# Mutating a nanobody against a DUF1579 domain-containing protein

The target is a DUF1579 domain-containing protein from unclassified Planctomycetota.

Target sequence: MDSHMPAPGPLHQRLGALTGHWAGPEHMQPSPWSPEPQTRRGAIRGRMLDGFFVITEYEQTDDSGAVTFRGHGVYSVDPETDECLMYWFDSMGGKGGTARGGFDGNRLVFENSSPMGKHRYAYTFEDGLTVFEMAMAPEGGEWTTLMRGEYAAVD

Starting nanobody, numbered sequentially along the chain: QVQLQESGGGLVQAGGSLRLSCAVSGSSISDLAVGWYRQAPGKQREFVASIVTARLIIYRDSVKGRFTISRDNAKNTVYLQMNSLKPEDTAVYYCNAGPLLVELLNEDARYWGQGTQVTVSS

A model of the two together, with the target as the first chain:
């Protein structure tokens, strides 16, 4: 009867891996009609809100330094299921999107789906390096990596 | 700003063919996932085909083998070749596009064309 307020747990603490300032190159998949890979740079700034949520600001720039895309992420834990949650909003507008997932070792994996198939967003946390991969698998098909980012701590 | 303009719709007899075009301006189609959706009267919009990357081209099962999506980077245009058309293919066909990073996680943020009518008579 002593506490009626929820408290952050170990999974909330693990999401802290998304906090800080990270920046580095991003590589998009080339195509046969555009064989040169598209290279951009990404910067991610994450902060913790009261131990429950990681709030991120993402900025992508091209070779000239022009901003090509901005995003806003909110990450947390579903208290009913212990799944990790990702809410995403960006400079393209719309309603944003959501994905659900969890940790597998040092890898945080979110998934959702669309009529085109399953989608995966995976963060791998290593000392001083965060790797992000976005992939897709058509129904009954194989996973294809669409984008990979490699971010180093900036501060 | 990205803009999409469809063309090539019309009336065709069952068994016939049409080629739809989606001209894209404001961005290179090599930077975008581009696809086709359709909506028949009284039905929800449904996925038809998409070029996500050169190695990832996806078709709705009911059109696989009859429809072919392709692109011409020099003209910044995506095509939908529709063969062996059936009355059930009658719909307004829309192209859409979005950056790969955004499209999977923020589906409502895609660019949409105005649509082109395809009518297949029996």
């Amino acid at each position: 009867m002593d506490s009626h307020m929820p408290a952050p747990g170990p999974l909330h603490q693990r999401l802290g891996a998304l906090t800080g300032h990270w920046a580095g190159p991003e590589h998009m998949q080339p195509s046969p009609w555009s064989p040169e890979p598209q290279t951009r740079r990404g910067a991610i700034r994450g902060r913790m809100l009261d131990g429950f949520f990681v709030i991120t600001e993402y900025e992508q720039t091209d070779d000239s330094g022009a901003v090509t895309f901005r995003g806003h992420g909110v990450y947390s834990v579903d208290p009913e299921t212990d799944e990790c949650l990702m809410y995403w909003f960006d400079s393209m507008g719309g309603k944003g999107g959501t994905a659900r997932g969890g940790f597998d070792g040092n890898r945080l994996v979110f998934e959702n789906s669309s009529p085109m198939g399953k989608h995966r967003y995976a963060y791998t946390f290593e000392d001083g390096l965060t790797v992000f991969e976005m992939a897709m698998a058509p129904e009954g098909g194989e996973w294809t990596t669409l984008m990979r980012g490699e971010y180093a701590a900036v501060d | 700003q990205v803009q999409l303009q469809e063309s090539g719709g019309g009336l065709v007899q069952a068994g016939g063919s049409l080629r739809l075009s989606c001209a894209v301006s404001g961005s290179s189609i090599s930077d975008l996932a581009v696809g086709w959706y359709r909506q028949a009267p009284g039905k929800q919009r449904e996925f038809v085909a998409s070029i996500v990357t050169a190695r990832l081209i996806i078709y709705r099962d009911s059109v696989k083998g009859r429809f072919t999506i392709s692109r011409d980077n020099a003209k910044n245009t995506v095509y939908l070749q529709m063969n062996s058309l059936k009355p059930e293919d009658t719909a307004v066909y829309y192209c859409n596009a979005g950056p790969l990073l955004v499209e999977l996680l923020n589906e409502d943020a895609r660019y949409w064309g105005q649509g082109t009518q395809v009518t297949v008579s029996s």

All structures and binding outcomes here are a computer model's predictions, not measurements.

## 1. V52→E

In the starting design, our first reference, binder V52 in CDR2 rests against target M136 and L146. What does V52→E do?

The calculation strongly disfavors it and finds no reliable binding pose. Burying a carboxylate against these nonpolar side chains is probably costly.

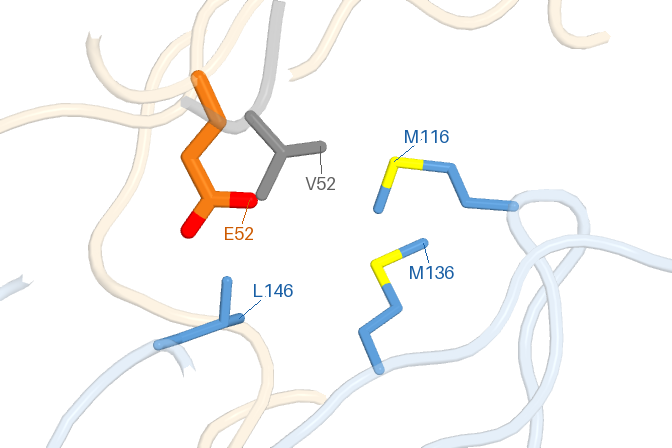
V52→E laid onto the reference pose near target M116, M136 and L146, with the old side chain gray, the new one orange and target residues blue. Dashes in these pictures mark polar contacts in a single prediction; only those that persist from model to model count as bonds in the text.

## 2. L56→I

Binder L56, also in CDR2, touches target M136 and P138. How does its isomer fare in L56→I?

Predicted binding is reduced, and the mutant's placement is uncertain. Both residues are hydrophobic, so shape is the likely issue: isoleucine branches closer to the backbone.

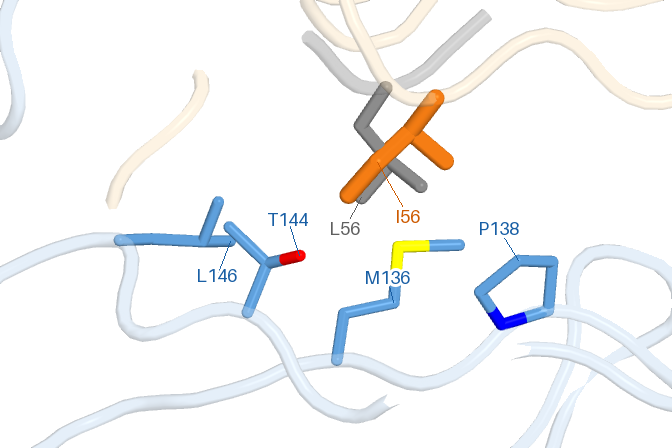
L56→I beside target M136, P138, T144 and L146.

## 3. A54→D and L56→V

In CDR2, A54 lies against target loop residues S31, P32 and W33, while L56 meets target M136 and P138. What follows from A54→D with L56→V?

The pair is predicted to destabilize the complex, and no dependable pose emerges. The new charge, the shorter branched side chain or both could be responsible.

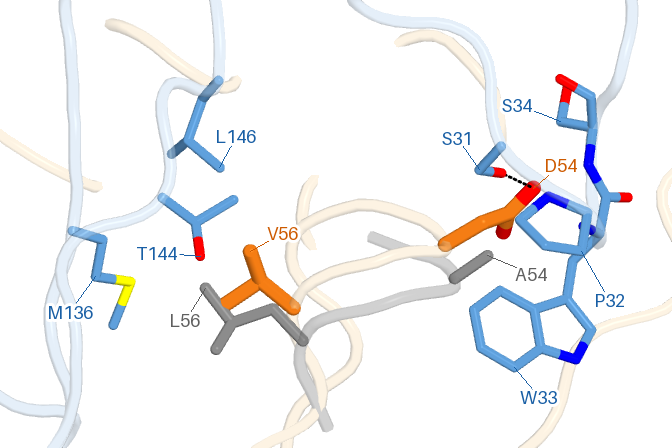
A54→D and L56→V with target S31, P32, W33 and M136.

## 4. L56→T

The reference still has L56 against target M136 and P138. What is the effect of L56→T?

This mutant is disfavored by the calculation and cannot be placed with confidence. Threonine, valine and isoleucine all branch at the β-carbon, suggesting that this patch suits leucine's more distant branch.

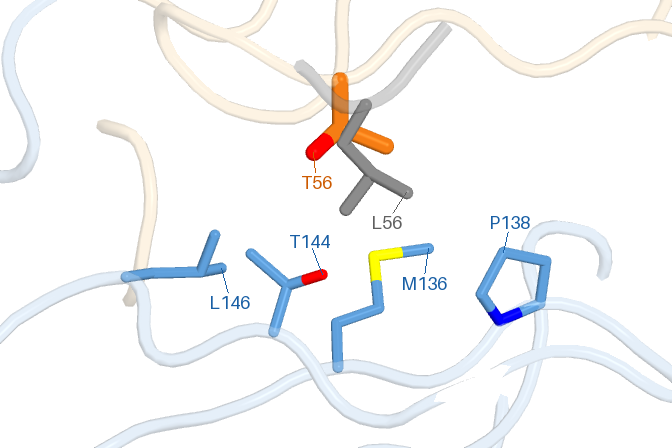
L56→T laid onto the reference pose near target M136 and P138.

## 5. D31→I

Binder D31 in CDR1 only grazes target strand residues Q38 and R40. How does D31→I compare?

Predicted binding is improved, and this mutant becomes the reference. I31 itself only brushes target S31, Q38 and R40. Elsewhere, binder V24 and V34 gain contact with target W33, and the backbone of binder S30 hydrogen-bonds to target S31. The benefit may be indirect, with CDR1 settling more closely against the target loop.

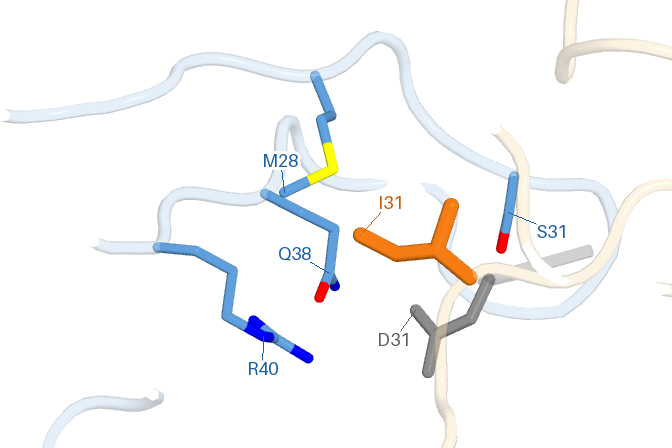
D31→I near target M28, S31, Q38 and R40.

## 6. I58→V and L101→M

Binder I58 in CDR2 contacts target M116, M136 and P138. Binder L101 in CDR3 sits among target Y58, F69, M134 and M147. What happens with I58→V and L101→M?

Together they are predicted to stabilize the complex, and both enter the reference. V58 retains target M116 and P138, while M101 retains F69 and M134. These reduced contacts do not explain the gain, and neither mutation can be credited alone.

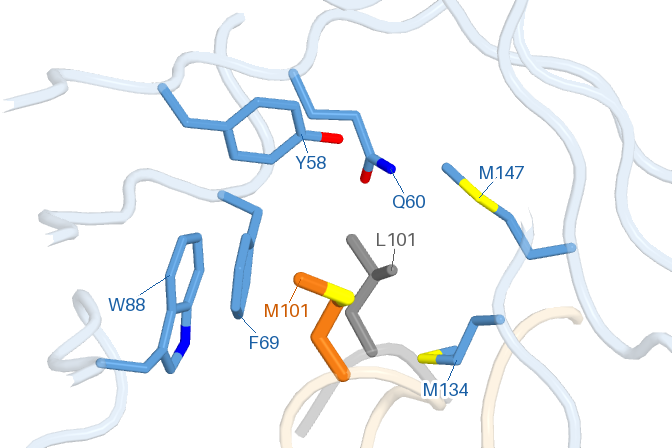
L101→M among target Y58, F69, W88, M134 and M147.

## 7. V52→W and A54→L

Binder V52 now touches target M136, and binder A54 lies against target P30, their backbones hydrogen-bonded. What do V52→W and A54→L do?

Predicted binding is greatly reduced. W52 reaches target M116, M136 and L146, but L54 only skims P30 and S31, without the backbone bond. Binder I29 and S30 also lose their hydrogen bonds to that loop. Added bulk at either site may push the loop away.

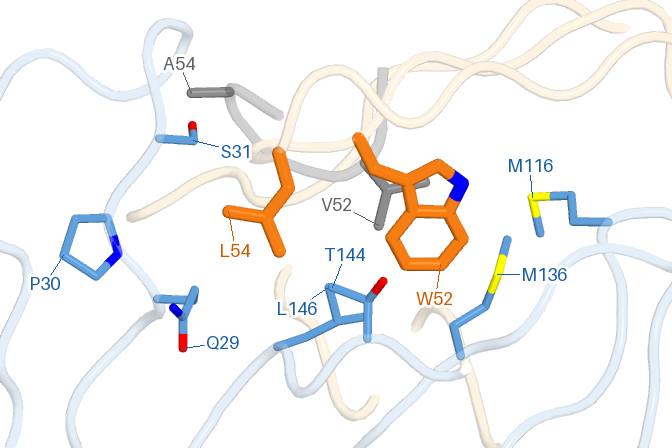
V52→W and A54→L with target P30, S31, M116, M136 and L146.

## 8. N106→Q

Binder N106 in CDR3 hydrogen-bonds to target D90 and the backbone of G93 and G96. What comes of lengthening it with N106→Q?

The calculation disfavors the change. Q106 keeps those partners but packs less against D90, and binder L32 and N73 lose hydrogen bonds to target W33, as does binder L104 to target H119. Accommodating the extra methylene probably shifts the binder.

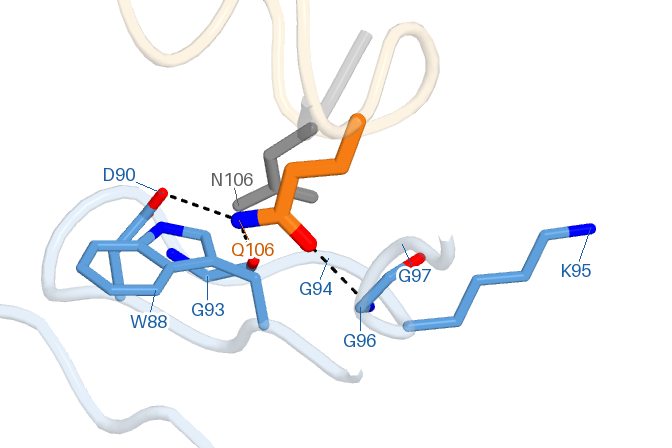
N106→Q beside target D90, G93 and G96.

## 9. A109→L

Binder A109 in CDR3 leans on target M92. How does A109→L fare?

It is predicted to destabilize the complex severely. L109 finds no lasting partner, binder L56 leaves target M136, and binder L32 and N73 lose hydrogen bonds to target W33. Leucine may be too large for the space alanine occupies.

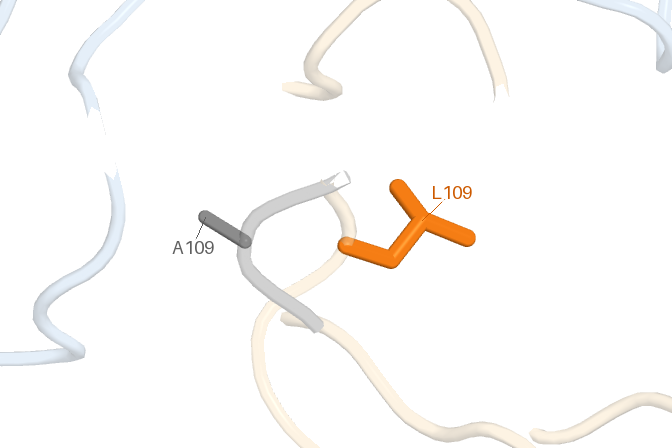
A109→L with the reference binder laid onto the new pose, and no target residue near enough to draw.

## 10. I51→T and V58→L

In CDR2, I51 touches target P32, and V58 touches target M116 and P138. What results from I51→T with V58→L?

The pair is heavily disfavored by the calculation, which yields no trustworthy pose. Threonine could weaken nonpolar packing, or leucine could fit poorly, but their effects cannot be separated.

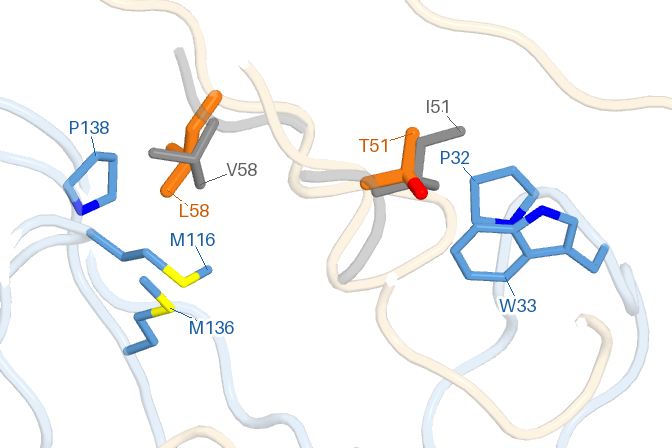
I51→T and V58→L with target P32, W33, M116, M136 and P138.

## 11. D108→Q and A109→Q

In CDR3, D108 forms a salt bridge with target K95, and A109 contacts target M92. What do D108→Q and A109→Q bring?

Predicted binding is reduced. Q108 has no stable contact, Q109 meets target G93 and G94 instead of M92, and binder I29 and L32 lose their hold on target W33. Losing the charge pair and enlarging position 109 are both plausible causes.

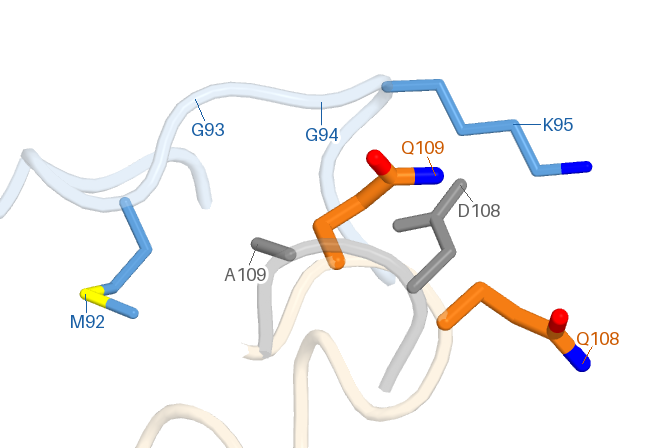
D108→Q and A109→Q near target M92, G93, G94 and K95.

## 12. V102→S and E103→I

In CDR3, V102 sits against target F69 and M92, while E103 scarcely reaches target M116. How do V102→S and E103→I compare with the reference?

The calculation favors this mutant, making it the new reference. S102 keeps target M92 and hydrogen-bonds to D90, while I103 remains marginal to the interface. Binder I31 gains packing against target M28 and Q38, although binder L104 loses its bond to target H119. A hydroxyl partner for D90 may explain the gain, but replacing E103 could also contribute.

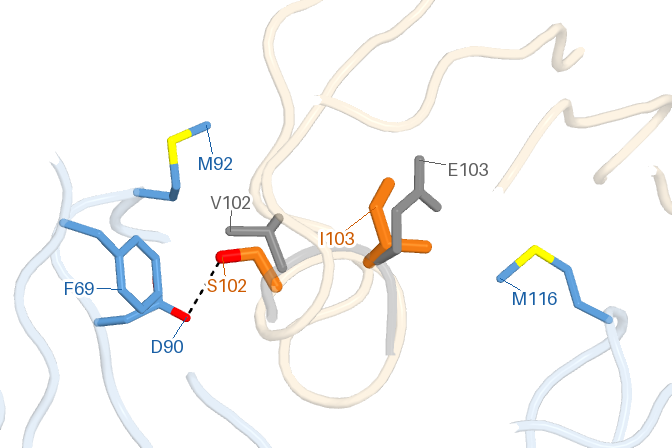
V102→S and E103→I with target F69, D90, M92 and M116.

## 13. L104→T and A109→V

In CDR3, L104 nestles against target H119, Y121 and M134, its backbone hydrogen-bonded to Y121. Binder A109 touches target M92. What follows from L104→T with A109→V?

Predicted binding is sharply reduced. T104 makes only glancing contact with target N112 and Y121, and V109 holds no steady contact. Threonine is probably too short and polar for this patch, though enlarging A109 may also be costly.

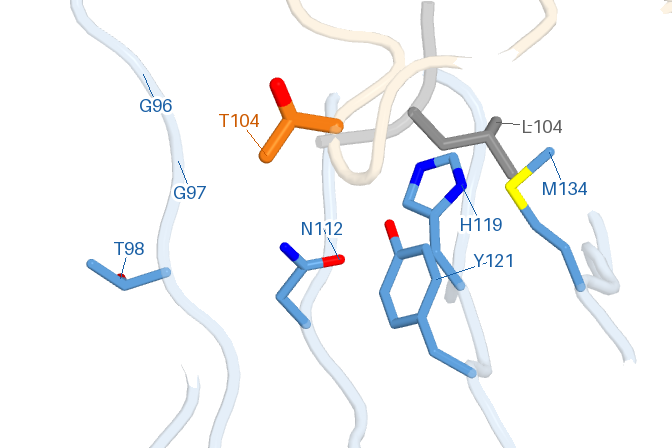
L104→T near target N112, H119, Y121 and M134.

## 14. S102→L

Binder S102 hydrogen-bonds to target D90 and touches M92. What does S102→L do?

The mutation is predicted to destabilize the complex greatly. L102 contacts target F69 and W88 but cannot bond to D90 through its side chain, and binder I31 loses target M28, Q38 and R40. This suggests that a small hydrogen-bond donor suits the site better than hydrophobic bulk.

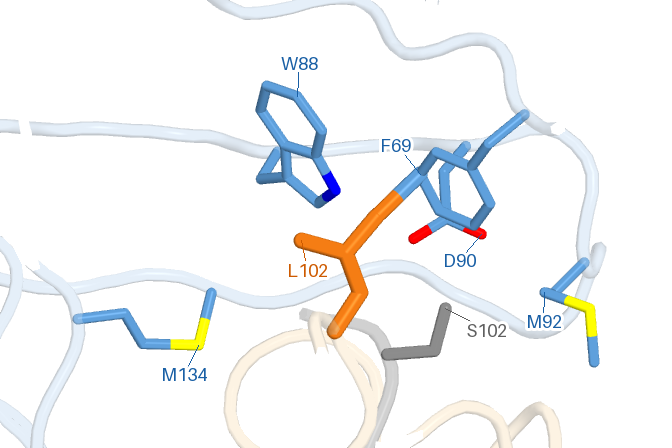
S102→L among target F69, W88, D90 and M92.

## 15. I31→V and L56→N

Binder I31 now spans target M28, Q38 and R40, while binder L56 meets target M136 and P138. What happens with I31→V and L56→N?

The mutant is strongly disfavored by the calculation. V31 keeps only target Q38, N56 keeps M136 but trades P138 for T144, and binder I29 and S30 lose hydrogen bonds to the target's W33 loop. Shorter reach at 31 and polarity at 56 may both matter.

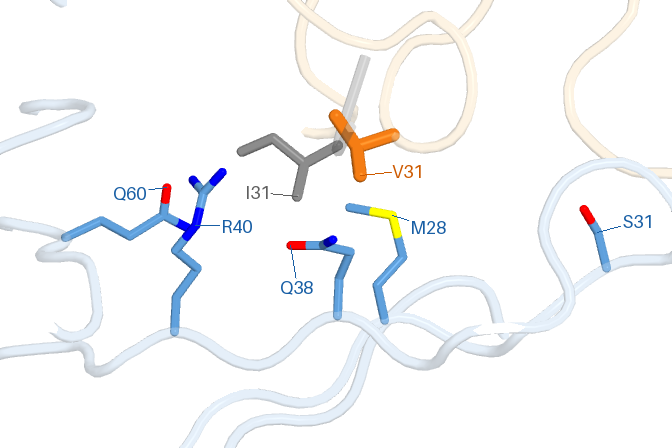
I31→V beside target M28, Q38 and R40.

## The resulting design and what the target wants

Mutant 12 is the best overall, carrying D31→I, I58→V, L101→M, V102→S and E103→I. Its predicted binding is greatly improved over the start, and its interface is modelled with confidence.

Final sequence: QVQLQESGGGLVQAGGSLRLSCAVSGSSISILAVGWYRQAPGKQREFVASIVTARLIVYRDSVKGRFTISRDNAKNTVYLQMNSLKPEDTAVYYCNAGPLMSILLNEDARYWGQGTQVTVSS

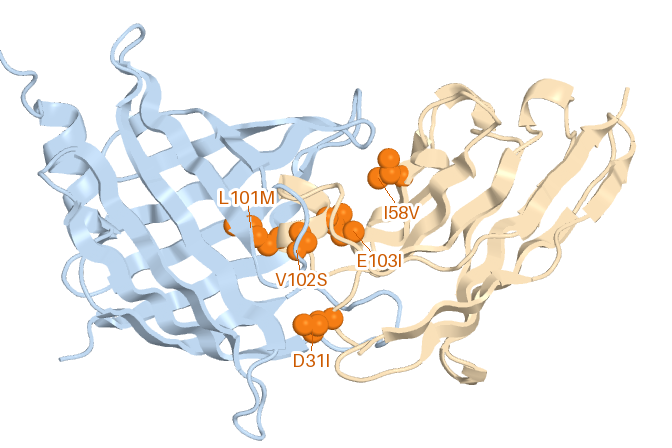
The final complex, with the target pale blue, the binder pale orange and side chains that differ from the start as orange spheres.

In CDR3, the predictions favor sizeable hydrophobic residues, M101, L104 and the unvaried L105, against the target strands bearing F69, W88, Y121 and M134. Beside them, they favor short polar S102 and N106 for target D90, acidic D108 for target K95 and small A109 for target M92.

In CDR2, they favor moderately sized aliphatic residues, V52, L56 and V58, against target M116, M136, P138 and L146. In CDR1, they favor I31 across target M28, Q38 and R40, while nearby binder backbone, framework residues and A54 hold the target loop from P30 to W33. Many disfavored mutants loosen that loop, even when mutated elsewhere.

The predictions argue against charge at binder position 52, β-branching at 56, leucine at 102 or 109 and a longer amide at 106. Bulk at 52 or 54, charge at 54, threonine at 51 or 104, leucine at 58 and a neutral residue at 108 also look unfavorable, though that evidence comes only from paired mutations.